# Mutating a minibinder against an ABM domain-containing protein

Our target is a bacterial ABM domain-containing protein: MIYNNVLLTVKNTDDVDTVRELLAEQARLSREEPGCERFEVYHSQADRQQFMLVERWQTAVDLAQHKEAKAFTELYIPKVIPLVERVPHLSDMVWP

We start from this minibinder: NFVDEVLEAFAPLSDDNFFVSLIKFYGRKAKKARKAGDTEAYERYVKLIKELIKWYIEEVRAAQ

Structure prediction before any mutation:
């Protein structure tokens, strides 16, 4: 199991609603992909520019295939990435 | 070839960088697509690579 957590900070406040909608669509599409066990998007209440992605992929192969999927190649890279700063938190599960 | 040159230029850079890792990933996929004669896939990977290079350069310049 791959635990791919990501912090995304929206660069410009005017883009917050756009990023929120793009990430919701990305999550909906990604959850249909092979090996996607969890894909959740959280919008911080304390910092409205801050989003958290909580992703679980069965295998490293599934995560590699995600990088070729529509959610990643058509939404994330071209539309989300230019609007945010990304901090990855690939993780181990401390308590199952 | 553009893809060969990109892979050579990015080879010494750390895979810890999001853009570098994806440039290498799509670069390898582009080489396979070209060898297979899959022009549509090749052009799709090249488009992604060009976008990622743009973002990488902007990141590097912003860090200066």
């Amino acid at each position: 199991m791959i635990y791919n957590n990501v912090l995304l900070t929206v660069k410009n406040t005017d883009d917050v609603d756009t990023v929120r909608e793009l990430l919701a669509e990305q999550a909906r599409l990604s959850r249909e992909e092979p090996g996607c066990e969890r894909f959740e998007v959280y919008h911080s209440q304390a910092d409205r520019q801050q989003f958290m992605l909580v992703e679980r992929w069965q295998t490293a192969v599934d995560l590699a295939q995600h990088k070729e999927a529509k959610a990643f190649t058509e939404l994330y890279i071209p539309k989300v990435i230019p609007l945010v700063e990304r901090v990855p938190h690939l993780s181990d599960m401390v308590w199952p | 070839n553009f893809v060969d040159e990109v892979l050579e230029a990015f080879a010494p850079l750390s895979d810890d960088n999001f853009f570098v890792s994806l440039i290498k990933f799509y670069g390898r996929k582009a080489k396979k697509a070209r060898k297979a004669g899959d022009t549509e896939a090749y052009e799709r990977y090249v488009k992604l690579i060009k976008e990622l290079i743009k973002w990488y350069i902007e990141e590097v310049r912003a860090a200066q």

Every structure and binding change here is a computational prediction, not a measurement.

## W55F

The model suggests that W55F raises affinity for the target. On the binder's third helix, tryptophan touches only the target's P82, while phenylalanine also reaches I77 and I81. Perhaps a somewhat smaller side chain settles more easily into this hydrophobic patch. This candidate becomes our working design.

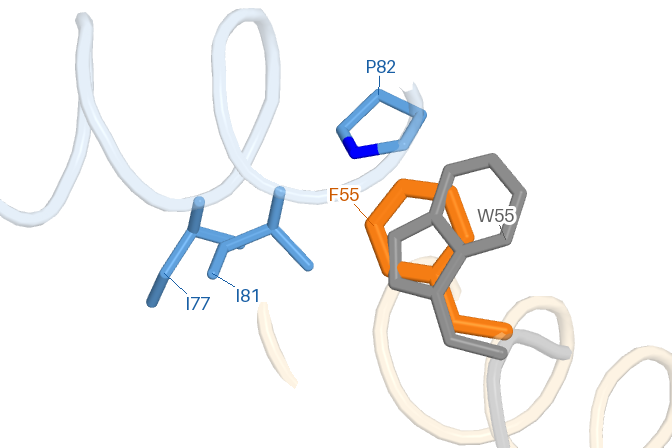
W55F beside target I77, I81 and P82, with the old side chain gray, the new one orange and target residues blue. Each close-up shows one of several predicted models, with close polar atoms joined by dashes; the text goes by what most predictions agree on, which may be fewer bonds.

## K29N, L48T and F55V

Together, K29N, L48T and F55V yield a far looser predicted binder. The original residues supply a salt bridge to target E68 and packing against T73, I77, I81 and P82. All three replacements are shorter and may fall out of reach, but the model cannot place this candidate reliably. We discard it.

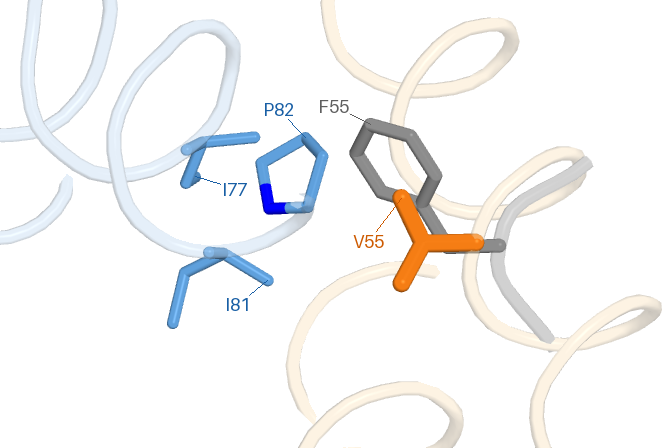
F55V with target I77, I81 and P82.

## F25Y and Y26R

Next, F25Y and Y26R: predicted binding is far below the working design. On the binder's second helix, F25 lies against target A64, K67 and E68, while Y26 hydrogen-bonds to the K67 backbone and touches I77. Arginine may sit badly beside that lysine, though the new geometry is uncertain. We keep neither mutation.

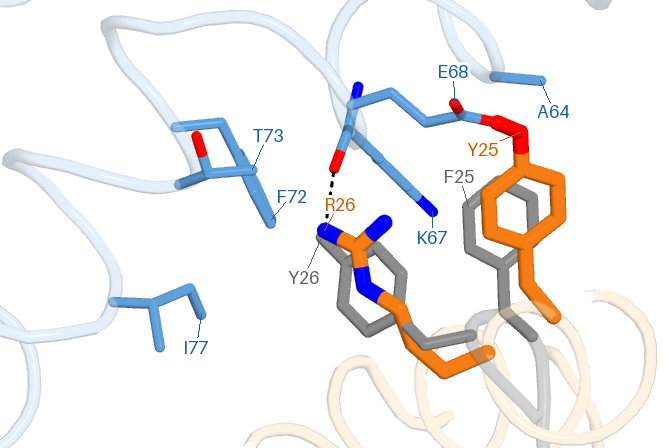
F25Y and Y26R amid target A64, K67, E68, F72, T73 and I77.

## F19Y, Y26Q and F55W

The model suggests that F19Y, Y26Q and F55W leave affinity much lower. This candidate adds a hydroxyl near target I81, removes the ring against K67 and undoes our earlier gain. Any of these could hurt, and there is no dependable structure to consult, so we move on.

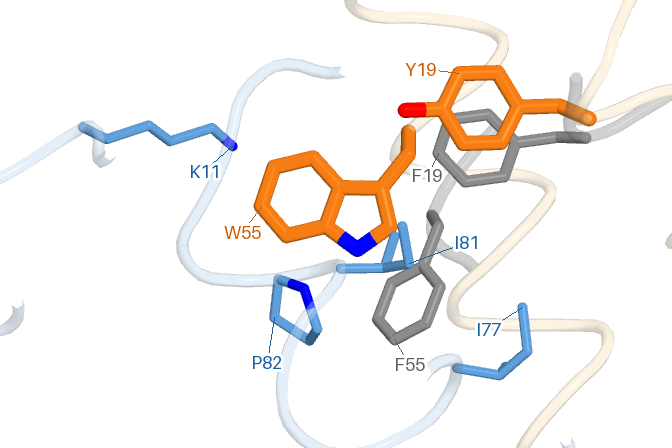
F55W and F19Y with target K11, I77, I81 and P82.

## Y26L and E51L

Y26L with E51L yields a much weaker binder in the model, with no settled placement. Binder E51 only grazes target I77 and P78, whereas Y26 makes a hydrogen bond that leucine's side chain cannot. That makes Y26L the likelier culprit, although we never see it alone. Both are dropped.

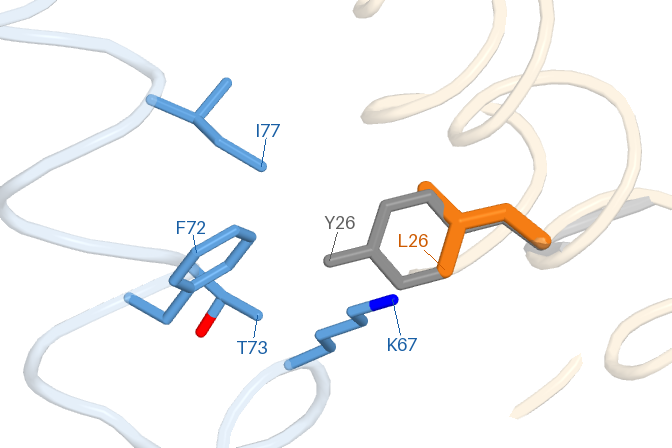
Y26L laid onto the earlier design's pose, near target K67, F72, T73 and I77.

## F18Y, L52I and F55N

With F18Y, L52I and F55N, computed binding falls steeply. Binder F18 rests against target F72, I81 and R86, L52 against I77, and F55 against I77, I81 and P82. Added polarity plausibly suits this largely hydrophobic surface poorly, but the new contacts are unresolved. The working design stands.

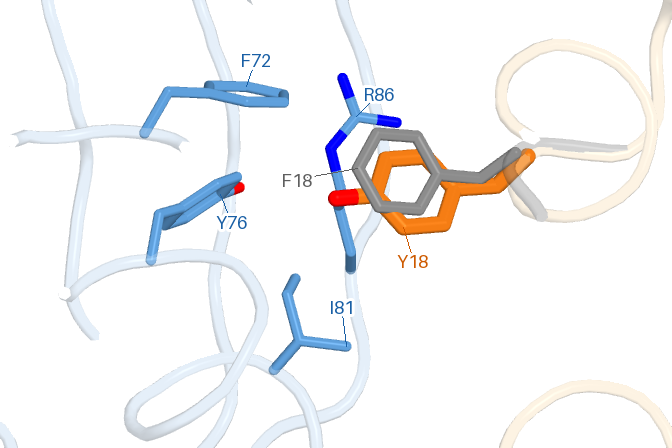
F18Y superimposed on the earlier pose, with target F72, Y76, I81 and R86.

## F25R, L48I and A63S

The model puts affinity far lower after F25R, L48I and A63S. Arginine replaces a ring with a positive charge beside target K67, and isoleucine reshapes the side chain facing T73 and I77. Binder A63 has no lasting contact to lose. Without a trustworthy complex the cause stays open, and we keep none of them.

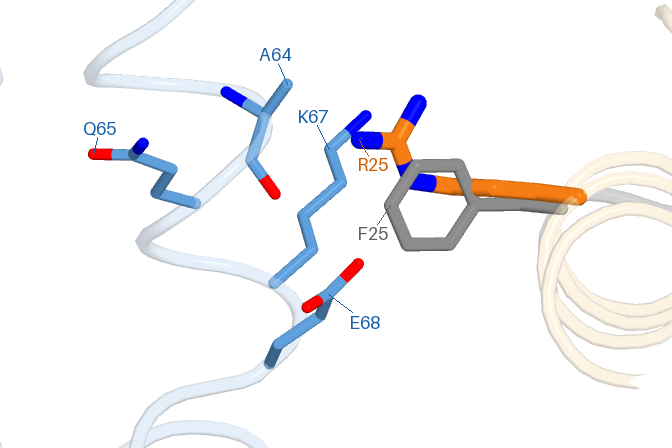
F25R near target A64, Q65, K67 and E68.

## Y45K, L48H and E51I

Y45K, L48H and E51I give a far looser predicted binder. We remove the tyrosine that hydrogen-bonds to target E68 and put a polar ring where leucine meets T73 and I77. Lysine could in principle pair with E68, yet no convincing arrangement emerges. We set this candidate aside.

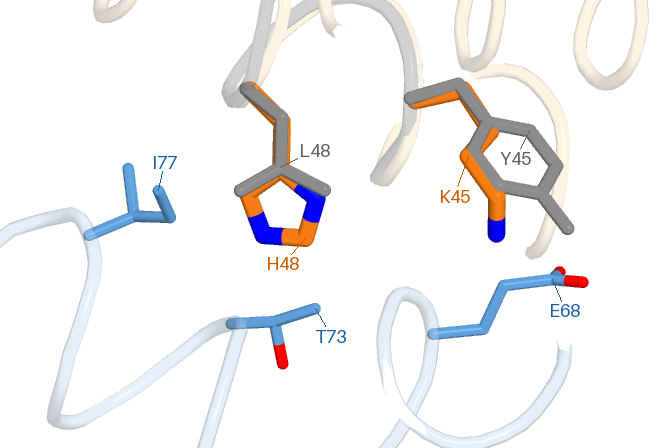
L48H and Y45K with target E68, T73 and I77.

## F25W and Y26W

Now F25W and Y26W: expected binding is sharply down. Both positions stay aromatic, but neighboring tryptophans may crowd the surface around target K67, and the hydroxyl that bonds to its backbone is gone. The model cannot say where this binder sits, so we retain the original rings.

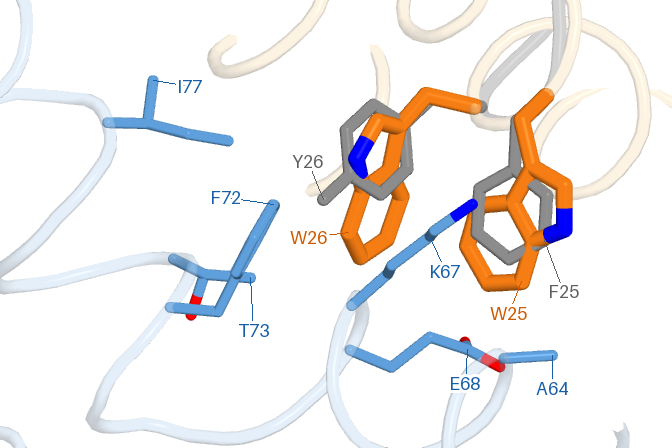
F25W and Y26W overlaid on the earlier pose, with target A64, K67, E68, F72, T73 and I77.

## P12G and F55L

The model suggests that P12G and F55L leave affinity about where it was. Binder position 12, in a loop, makes no steady contact either way. Leucine keeps target P82 but gives up I77 and I81, so contacts alone do not explain the tie. We stay with the working design.

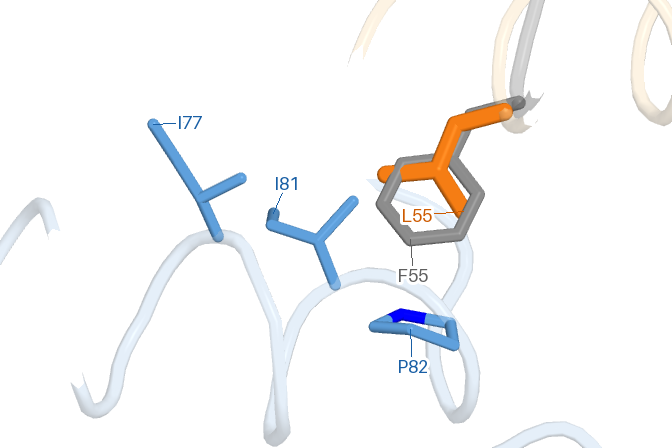
F55L beside target I77, I81 and P82.

## F25T, K29V and L48F

F25T, K29V and L48F yield a much looser modelled binder. We lose the ring against target K67 and the charge that pairs with E68, while adding bulk by T73 and I77. Threonine and valine may also weaken the helix, though no reliable structure tests that idea. Nothing carries forward.

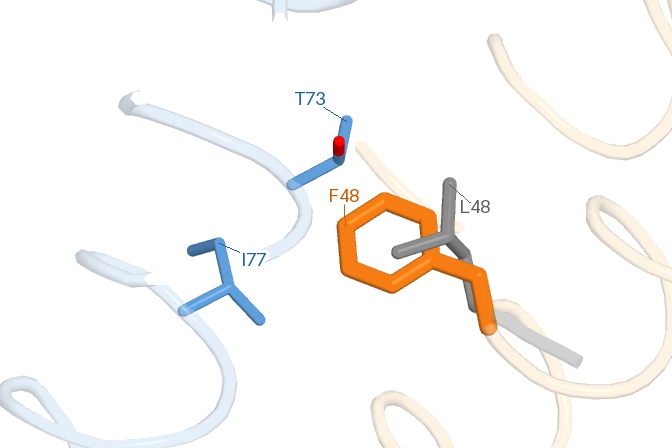
L48F with target T73 and I77.

## K29N and L48T

K29N and L48T on their own: predicted binding is down. Asparagine trades the salt bridge with target E68 for a hydrogen bond, and threonine loses T73 and only brushes I77. We reject the pair. Notice that the drop is much larger when F55V joins them, which suggests that valine does harm of its own.

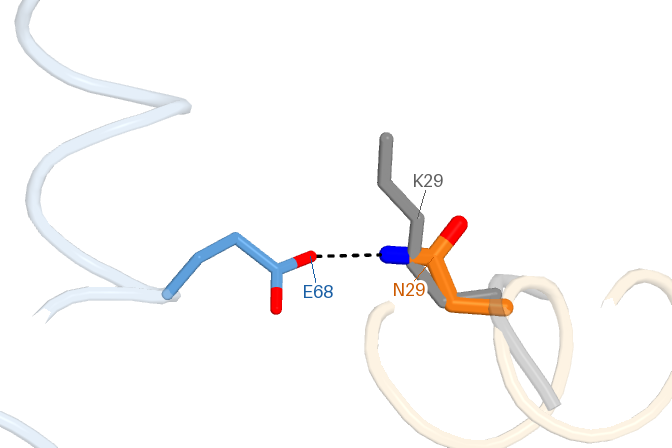
K29N beside target E68.

## F25Y, K29R and F55L

The model finds affinity roughly unchanged by F25Y, K29R and F55L. Tyrosine loses target A64 but hydrogen-bonds to E68, and arginine preserves the salt bridge. Binder positions 55 and 26 both lose target I77, and 55 also loses I81. Gains and losses may cancel, and the working design stays. Since F25Y is tolerated here, Y26R probably drives the earlier loss.

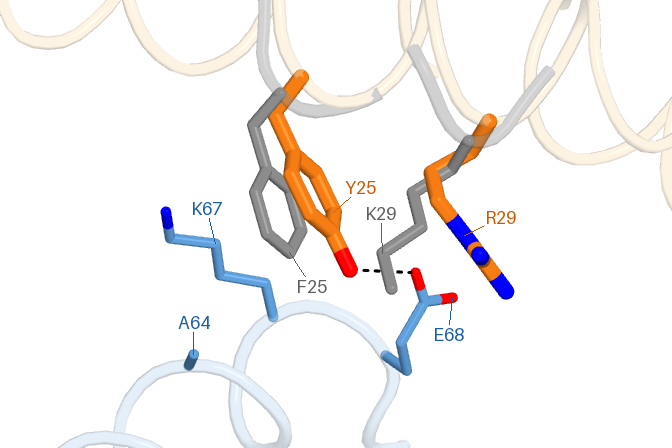
F25Y and K29R with target A64, K67 and E68.

## D15E, F18W and F55Y

D15E, F18W and F55Y yield a tighter predicted binder. Tryptophan keeps target F72, I81 and R86 and adds Y76. Tyrosine preserves phenylalanine's packing and adds a hydrogen bond to the target's I77 backbone. Elsewhere, binder F25 slips off target A64, and binder Y26 off target I77.

Binder loop position 15 has no stable contact before or after, so the two aromatic mutations are the likelier contributors, though we cannot separate them. All three enter the working design.

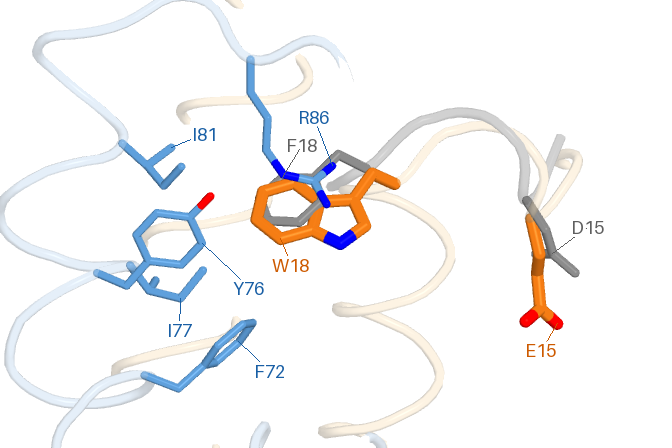
F18W and D15E, with target F72, Y76, I77, I81 and R86.

## Y45H and E51M

Y45H and E51M: computed binding is up on the new working design. Histidine keeps the hydrogen bond to target E68 and also nestles against that residue, while binder K29 loses its salt bridge there. Methionine touches target P78 as glutamate does, but a nonpolar chain may suit the proline ring better. Either mutation could be responsible, and we carry both forward.

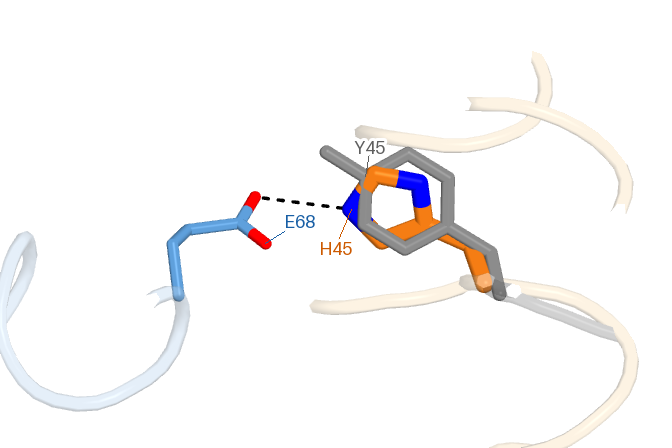
Y45H beside target E68.

## L22V, H45F and Y55P

The model suggests that L22V, H45F and Y55P leave affinity far lower. Valine loses target K67 and scarcely reaches F72. Phenylalanine touches E68 but cannot hydrogen-bond to it. Proline retains only I81, forfeits the bond to the I77 backbone and may distort the binder's third helix. Contacts gained elsewhere, including binder K29's restored salt bridge, do not compensate, so we discard this candidate.

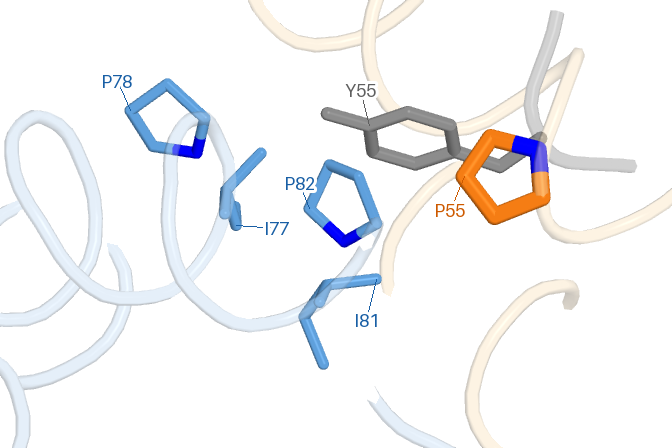
Y55P with target I77, P78, I81 and P82.

## K29G and L48Y

K29G with L48Y yields a looser predicted binder. Glycine gives up only a faint contact with target E68, but may destabilize the second helix. Tyrosine holds target T73 and loses I77, although binder M51 now reaches that residue. We adopt neither mutation.

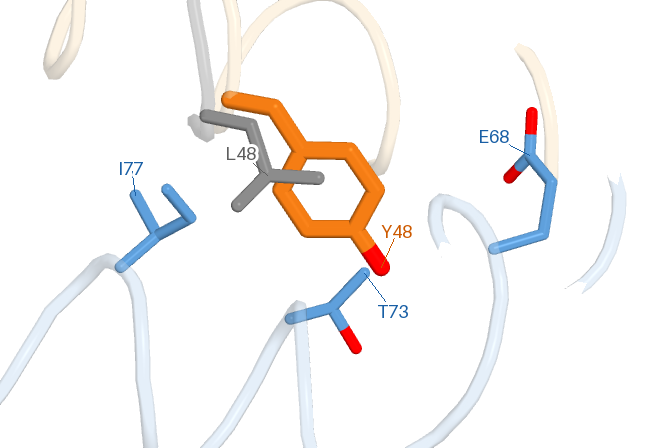
L48Y near target E68, T73 and I77.

## The resulting design: D15E, F18W, Y45H, E51M and W55Y

Our best design, predicted to bind far better than the starting one, is: NFVDEVLEAFAPLSEDNWFVSLIKFYGRKAKKARKAGDTEAYERHVKLIKMLIKYYIEEVRAAQ

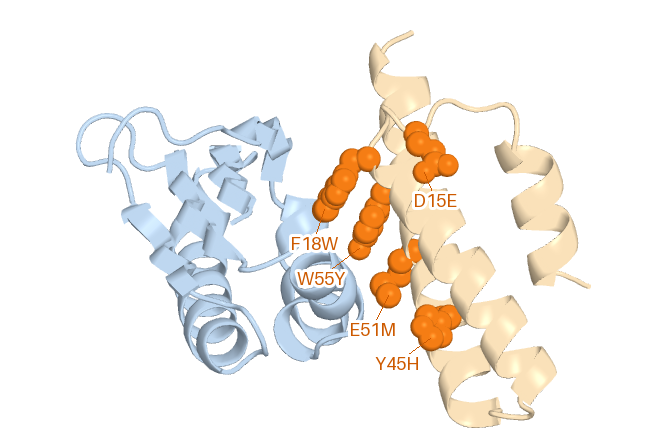
The whole final complex, with the target pale blue, the binder pale orange and side chains that differ from the start as orange spheres.

So what does this target want? On the binder's second helix, the predictions favor a broad aromatic, W18, across target F72, Y76, I77, I81 and R86. Beside it, binder F19 covers target I81, and binder L22 meets target K67 and F72. They favor phenylalanine or tyrosine at 25, against target K67 and E68, and tyrosine at 26, bonded to the K67 backbone.

On the third helix, they favor histidine at 45 to hydrogen-bond with target E68, leucines at 48 and 52 against I77, and methionine at 51 against P78. Tyrosine at 55 both covers the hydrophobic patch and bonds to the target backbone. The salt bridge from binder K29 appears dispensable in this setting.

The predictions argue against replacing binder Y26 or L48, putting nonaromatic residues at 25, or using valine, asparagine or proline at 55. Those warnings all come from combined mutations, so individual blame is uncertain. Overall, they favor well-fitted hydrophobic side chains on intact helices, with polar groups where the target offers a hydrogen bond.